The target is the DinB-like domain-containing protein from Gemmatimonadota.

Target sequence: MDARIAPLLDILKLNTRLFLNCLDGVDDETAQRRPGDSINNMTFIALHLVDARCYLARYVGLDHENPYKHLEDVTSIDEMEEFPALAELRAAWSDVSERLVARFPALSDAVLGNESAQQFPVDDGTVLGGIAFLLEHEAFHIGQLALLRKHFGLGAMSYPG

Starting binder, an 80-residue minibinder: SSSFSEILEREFGFFGRKMIKVFRKILAEEGEDSESDEAMRRFFRRVASGDPAAQARLRRHMDDDYRYVLYLLRKLARRR

Every structure and every effect on binding described here comes from a prediction model; nothing was measured in a laboratory.

What happens when the starting design, the first incumbent, takes E11F + K25N + D65E + Y68V? These mutations fall in the binder's first helix, its second helix, a loop and its last helix.

Prediction: no real change in rank, so the incumbent stays. Phe11 keeps the backbone pairing with the target's Gln119 but loses Glu11's side-chain hydrogen bond. Asn25 gives up Lys25's links to target Thr75 and Glu79. Glu65 still bonds to target His48, His137 and His141, and Val68 still rests on Pro121 and Phe133, though no longer on His137. Binder Arg17 gains a salt bridge to target Asp73, which may help offset the losses.

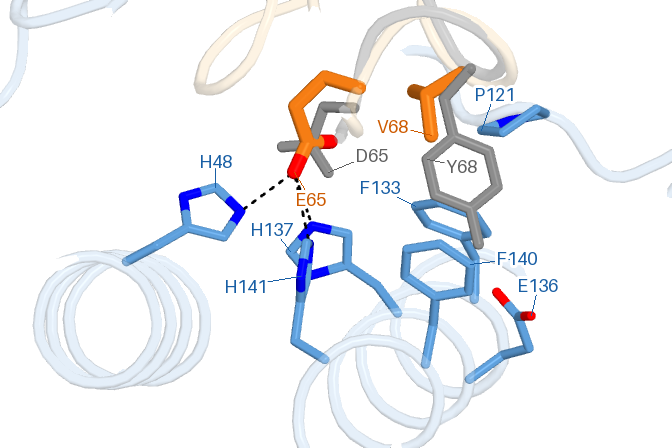
Y68V and D65E near target residues His48, Pro121, Phe133 and His137, with the old side chains in gray, the new ones in orange and the target's residues in blue. Throughout, dashed lines are the polar contacts of just the one model drawn; the description keeps to bonds found in a majority of the models.

Does R10N + E11R + R17L + L72E suit the target? Positions 10 and 11 are in the first helix, 17 is in the second and 72 is in the last.

Prediction: this variant ranks level with the incumbent, which is kept. Glu72 touches only target Pro121, where Leu72 also covers Phe120. Arg11 keeps a side-chain bond to target Gln119, while the backbone pairing there passes to binder residues 10 and 13. Leu17 removes a positive charge that sat close to the target's Arg58. The likeliest reading is that gains and losses cancel, and four mutations together can't be told apart.

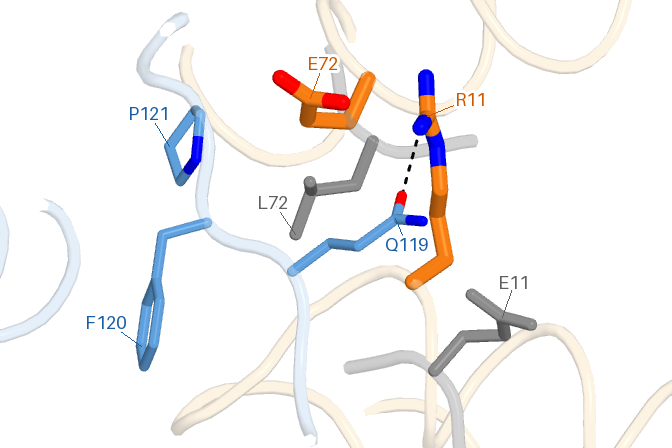
L72E and E11R beside target residues Gln119, Phe120 and Pro121.

What if a long, charged side chain in the second helix is cut back to a methyl group, with K21A?

Prediction: the variant ranks better and becomes the incumbent. On paper it loses plenty. Lys21 has a salt bridge to target Asp73, a hydrogen bond to the backbone of Glu72 and contact with Thr75, whereas Ala21 only rests on Asp73. The contacts alone therefore don't explain the gain. Perhaps a small residue simply fits better in this spot.

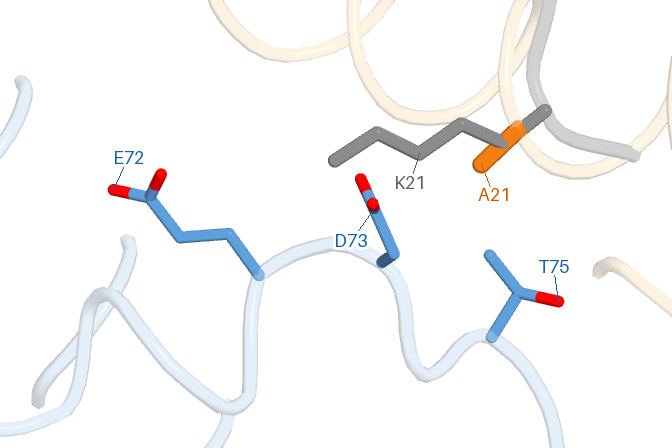
K21A near target residues Glu72, Asp73 and Thr75.

Can the first helix use an extra hydroxyl group, through F12Y?

Prediction: affinity is expected to stay about the same, and the incumbent holds its place. Phe12 lies against the target's Gln119, and Tyr12 does likewise. The added hydroxyl finds no new partner in the model, which fits the flat result: the ring is retained and nothing else is gained.

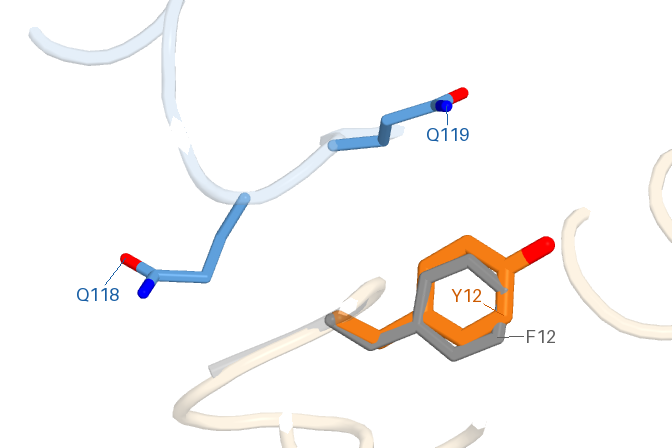
F12Y beside target residues Gln118 and Gln119.

How does the binder respond to K18M + K25P + Y68S + R79L? Two of these mutations are in the second helix, one is in the last helix and one is in the loop after it.

Prediction: a large loss, and the incumbent remains. The model no longer places this variant reliably on the target, so its new contacts can't be read. In the incumbent, Lys25 bonds to target Asp73, Thr75 and Glu79, and Tyr68 rests on Pro121, Phe133 and His137. Proline is generally a poor fit inside a helix, so K25P is a natural suspect, but nothing here separates it from the other three.

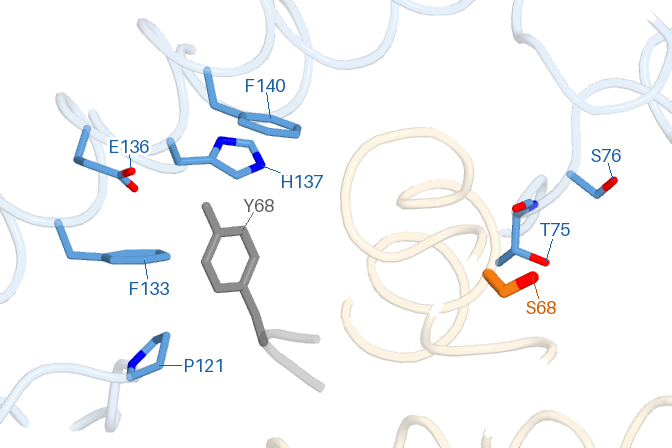
Y68S, laid onto the earlier design's pose, near target residues Pro121, Phe133, Glu136 and His137.

Would E9I + Y68F, one mutation in the first helix and one in the last, make the binder greasier to good effect?

Prediction: it ranks worse, and the incumbent is unchanged. Phe68 still lies against the target's Pro121, Phe133 and His137, but without its hydroxyl it loses Tyr68's hydrogen bond to Glu136. Ile9 merely comes near Gln118. The lost bond is an obvious candidate, yet the contacts don't prove it, and the two mutations aren't tested apart.

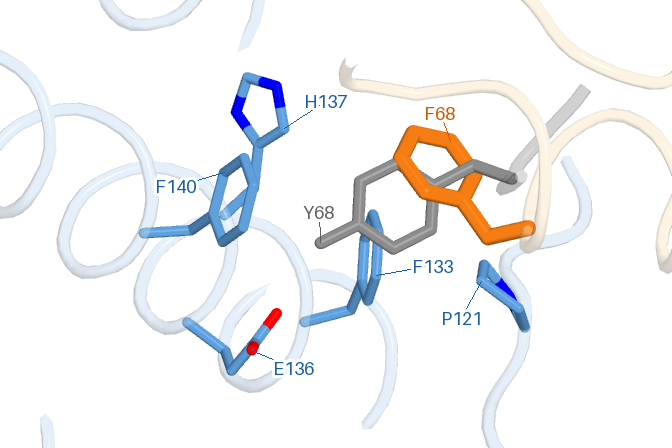
Y68F near target residues Pro121, Phe133, Glu136 and His137.

What does G13P + D64E do? Position 13 is the short link between the first two helices, and 64 is in the loop before the last one.

Prediction: the modelled interaction gets weaker, so this pair is not carried forward. Glu64 actually reaches more of the target, keeping its bond to Gln144 and adding Asn40 and His141. The trouble may lie next to position 13, where binder Phe14 moves off target His48 and Asp51 towards Phe120 and Leu134. Proline is stiffer than glycine and could cause that shift, though this remains a guess while the two mutations travel together.

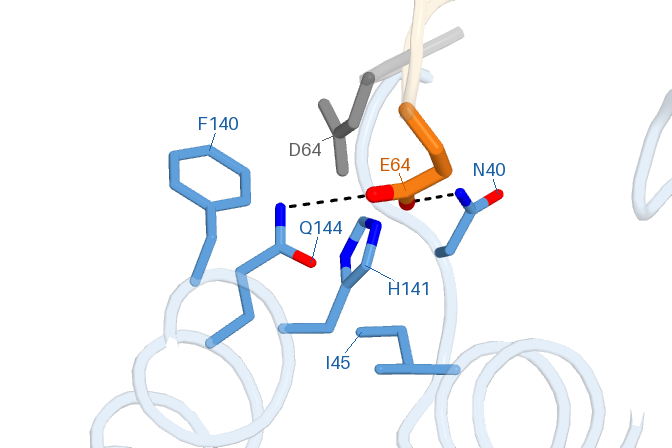
D64E near target residues Asn40, His141 and Gln144.

Is an aromatic ring needed at the start of the second helix, or will F14L do?

Prediction: affinity decreases, and the incumbent survives. Phe14 touches the target's His48, Asp51, Ala52 and Tyr55. Leu14 reaches only Ala52 and Tyr55. This mutation stands alone, so the loss belongs to it, and the smaller, non-aromatic side chain probably covers too little of the site.

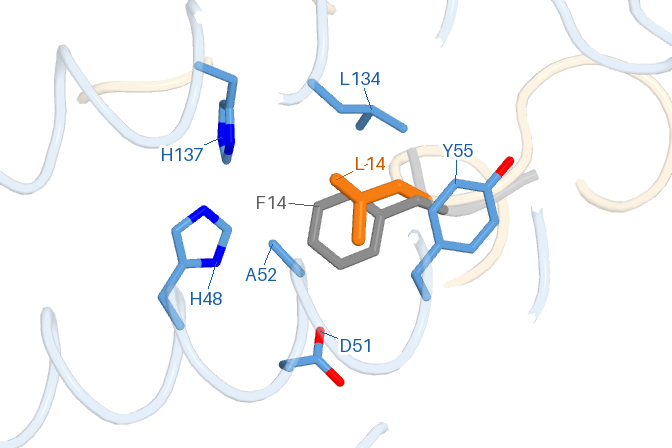
F14L near target residues His48, Asp51, Ala52 and Tyr55.

One position along from Ala21, can the second helix shrink again, with V22A?

Prediction: a gain, and this variant is the new incumbent. Val22 rests on the target's Thr75, and Ala22 scarcely meets it. Meanwhile binder His61 picks up a hydrogen bond to that same threonine, and Tyr68 lets go of Glu136. One possible reason is that less bulk beside Thr75 leaves room for a polar partner.

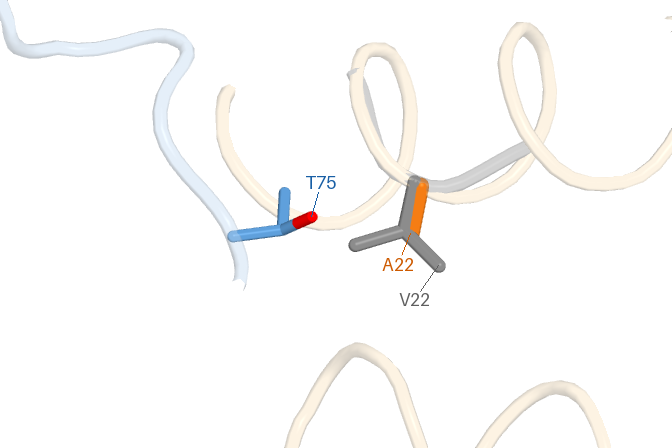
V22A beside target residue Thr75.

What follows from R10K + F15K, which keeps one positive charge in the first helix and puts a new one in the second?

Prediction: this variant ranks far worse and is dropped. Lys10 sits much as Arg10 did, at the edge of target Ala117 and Gln118. Phe15, however, rests on the target's Phe133, and Lys15 loses that contact, coming only near His48. A charged chain is a poor substitute for a ring against another ring, so F15K is the likelier cause, although the pair is not split.

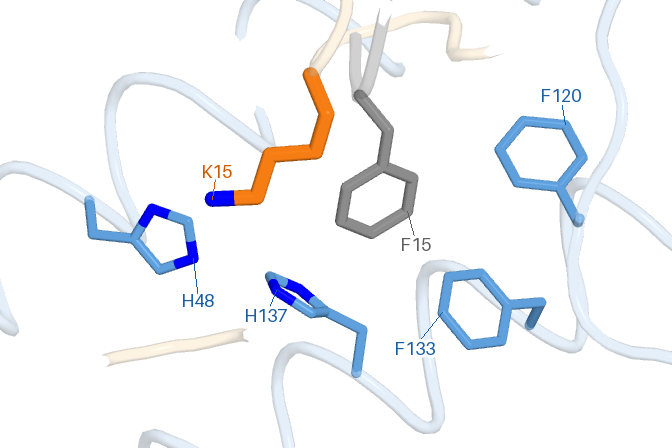
F15K near target residues His48, Phe120, Phe133 and His137.

Does it matter which positive residue is used in E9R + K25R?

Prediction: hardly at all; the rank is about the same and the incumbent stays. Arg25 keeps the salt bridge to target Glu79 and the hydrogen bond to the backbone of Asp73, losing only the bond to Thr75. Arg9, like Glu9, just grazes Gln118. Preserving the positive charge at position 25 probably explains why so little changes.

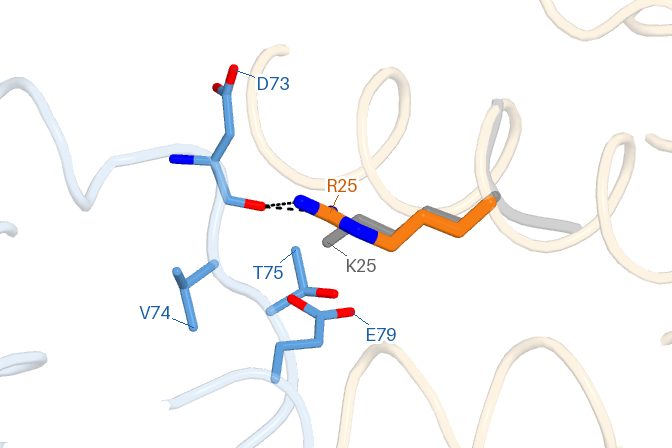
K25R near target residues Asp73, Thr75 and Glu79.

How about E11L + F15M, swapping an acid in the first helix and a ring in the second for flexible, greasy side chains?

Prediction: this is expected to reduce affinity, and the incumbent is retained. Leu11 keeps the backbone pairing with the target's Gln119 and trades the side-chain bond for simple contact. Met15 loses Phe133, and neighbouring Phe14 slips off His48 and Asp51. The missing ring at 15 is a plausible cause, in line with F15K, but again the two mutations come as a pair.

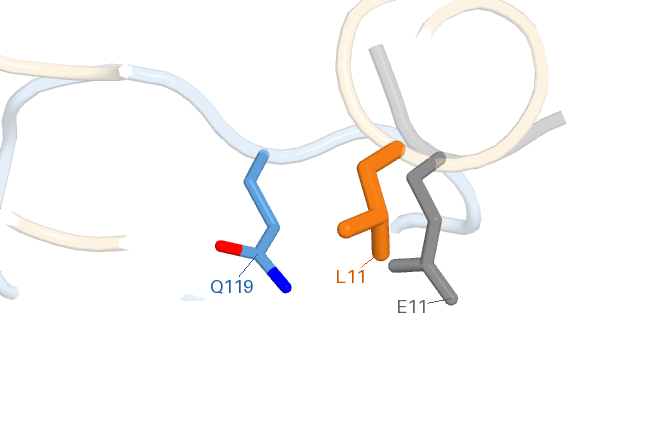
E11L beside target residue Gln119.

The target has acidic residues near binder position 14, so can F14R exploit them?

Prediction: the variant ranks worse, leaving the incumbent in place. Arg14 does form salt bridges to target Asp51 and Glu72, and it still touches Tyr55. It loses Phe14's contact with His48 and Ala52, and it sits close to Arg58, which carries the same charge. The new salt bridges apparently don't repay the lost aromatic contact.

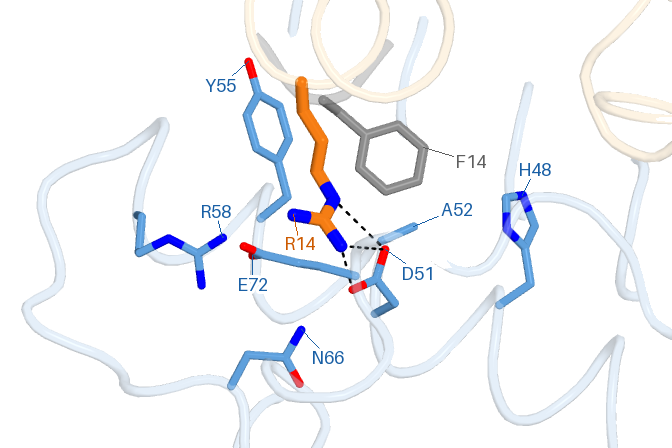
F14R near target residues His48, Asp51, Tyr55, Arg58 and Glu72.

What if lysine returns to the second helix while the fourth gains a ring, as A21K + H61Y?

Prediction: no clear difference, so the incumbent stands. Lys21 gains a salt bridge to target Glu79 and contact with Thr75. Tyr61 loses His61's hydrogen bond to Thr75, and binder Lys18 gives up its salt bridge to Asp51. These changes plausibly balance out, but the pair can't show what either mutation does alone.

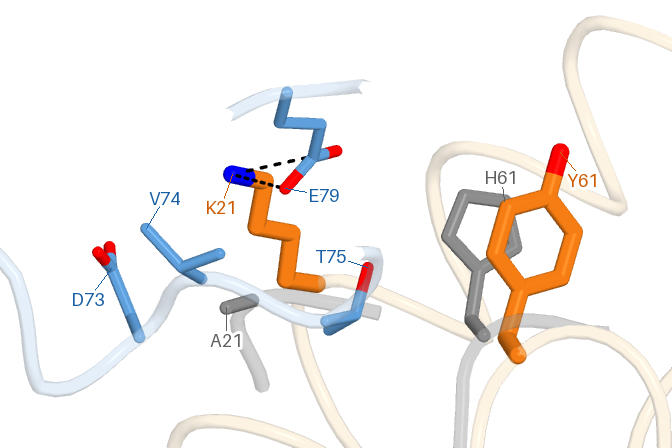
A21K and H61Y near target residues Asp73, Thr75 and Glu79.

Can polar side chains do more in the fourth and last helices, with H61Q + Y71R?

Prediction: affinity increases, and this pair is carried forward as the incumbent. Gln61 keeps the hydrogen bond to the target's Thr75. Arg71 still rests on Pro121, as Tyr71 did, and adds a hydrogen bond to that residue's backbone and a salt bridge to Asp123. The opposite charges at 71 and Asp123 offer a reasonable explanation, though Gln61 may contribute too.

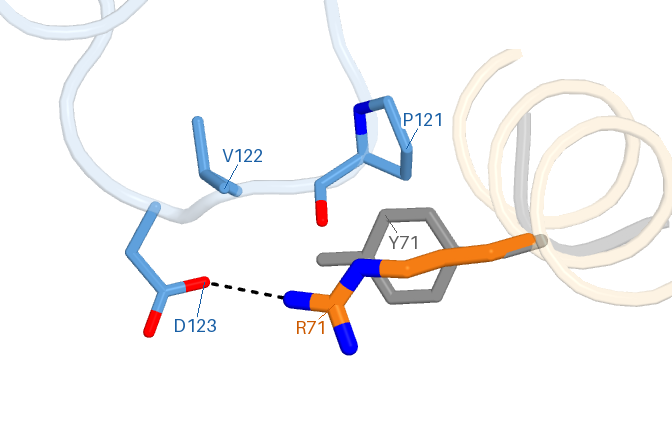
Y71R near target residues Pro121, Val122 and Asp123.

Finally, what comes of F4L + E11R + Y68I + K75R, two mutations in the first helix and two in the last?

Prediction: it ranks better and replaces the incumbent. Arg11 keeps the backbone pairing with target Gln119 but not the side-chain bond. Ile68 holds on to Pro121 and Phe133 while dropping His137 and Glu136. Arg75 still bonds to the backbone of Phe120, though not of Val122, and residue 4 has no steady contact before or after. Elsewhere, binder Phe15 now reaches Phe120 and Gln61 bonds to Glu79, while Arg71 loses its salt bridge to Asp123. This mixed tally doesn't explain the gain, and no single mutation can claim it.

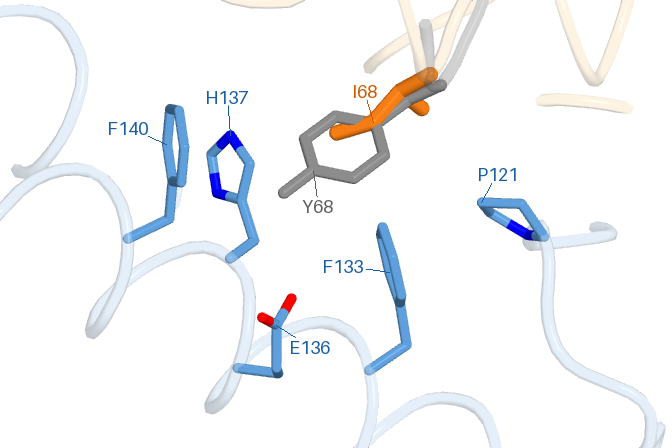
Y68I near target residues Pro121, Phe133, Glu136 and His137.

This last incumbent is the overall best. It is predicted to rank far better than the starting design, with a confidently modelled interface.

Final binder: SSSLSEILERRFGFFGRKMIAAFRKILAEEGEDSESDEAMRRFFRRVASGDPAAQARLRRQMDDDYRIVLRLLRRLARRR

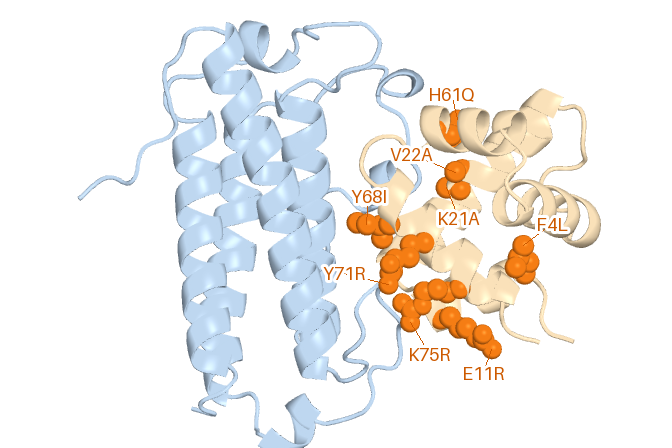
The whole final complex, with the target in pale blue, the binder in pale orange and the side chains that differ from the start as orange spheres.

So what does this target want from a binder? The predictions favor an aromatic core on the second helix. Phe14 is the clearest case: it covers His48, Asp51, Ala52 and Tyr55, and both leucine and arginine rank worse there. Phe15, facing Phe120, Phe133 and His137, also looks worth keeping, since lysine and methionine each appear in losing pairs. At 12, either Phe or Tyr serves against Gln119.

Around the target's Asp73, Thr75 and Glu79, small residues are favored at 21 and 22, more firmly at 22, because lysine returns to 21 in a pair that ranks level. A positive charge suits 25, where Lys and Arg look interchangeable, and Gln61 is a good polar partner for Thr75.

On the last helix, a greasy residue at 68 can sit on Pro121 and Phe133. Isoleucine belongs to the best design, and the bond to Glu136 seems dispensable. Arg71 is promising beside Pro121, with or without its salt bridge. In the first helix, the backbone pairing with Gln119 matters more to the model than any one side chain at 11. An acid at 65 suits the histidines at 48, 137 and 141.

What to avoid, on these predictions, is replacing the rings at 14 and 15. Proline at 13 or 25 is also a risk, though it was only ever tested alongside other mutations.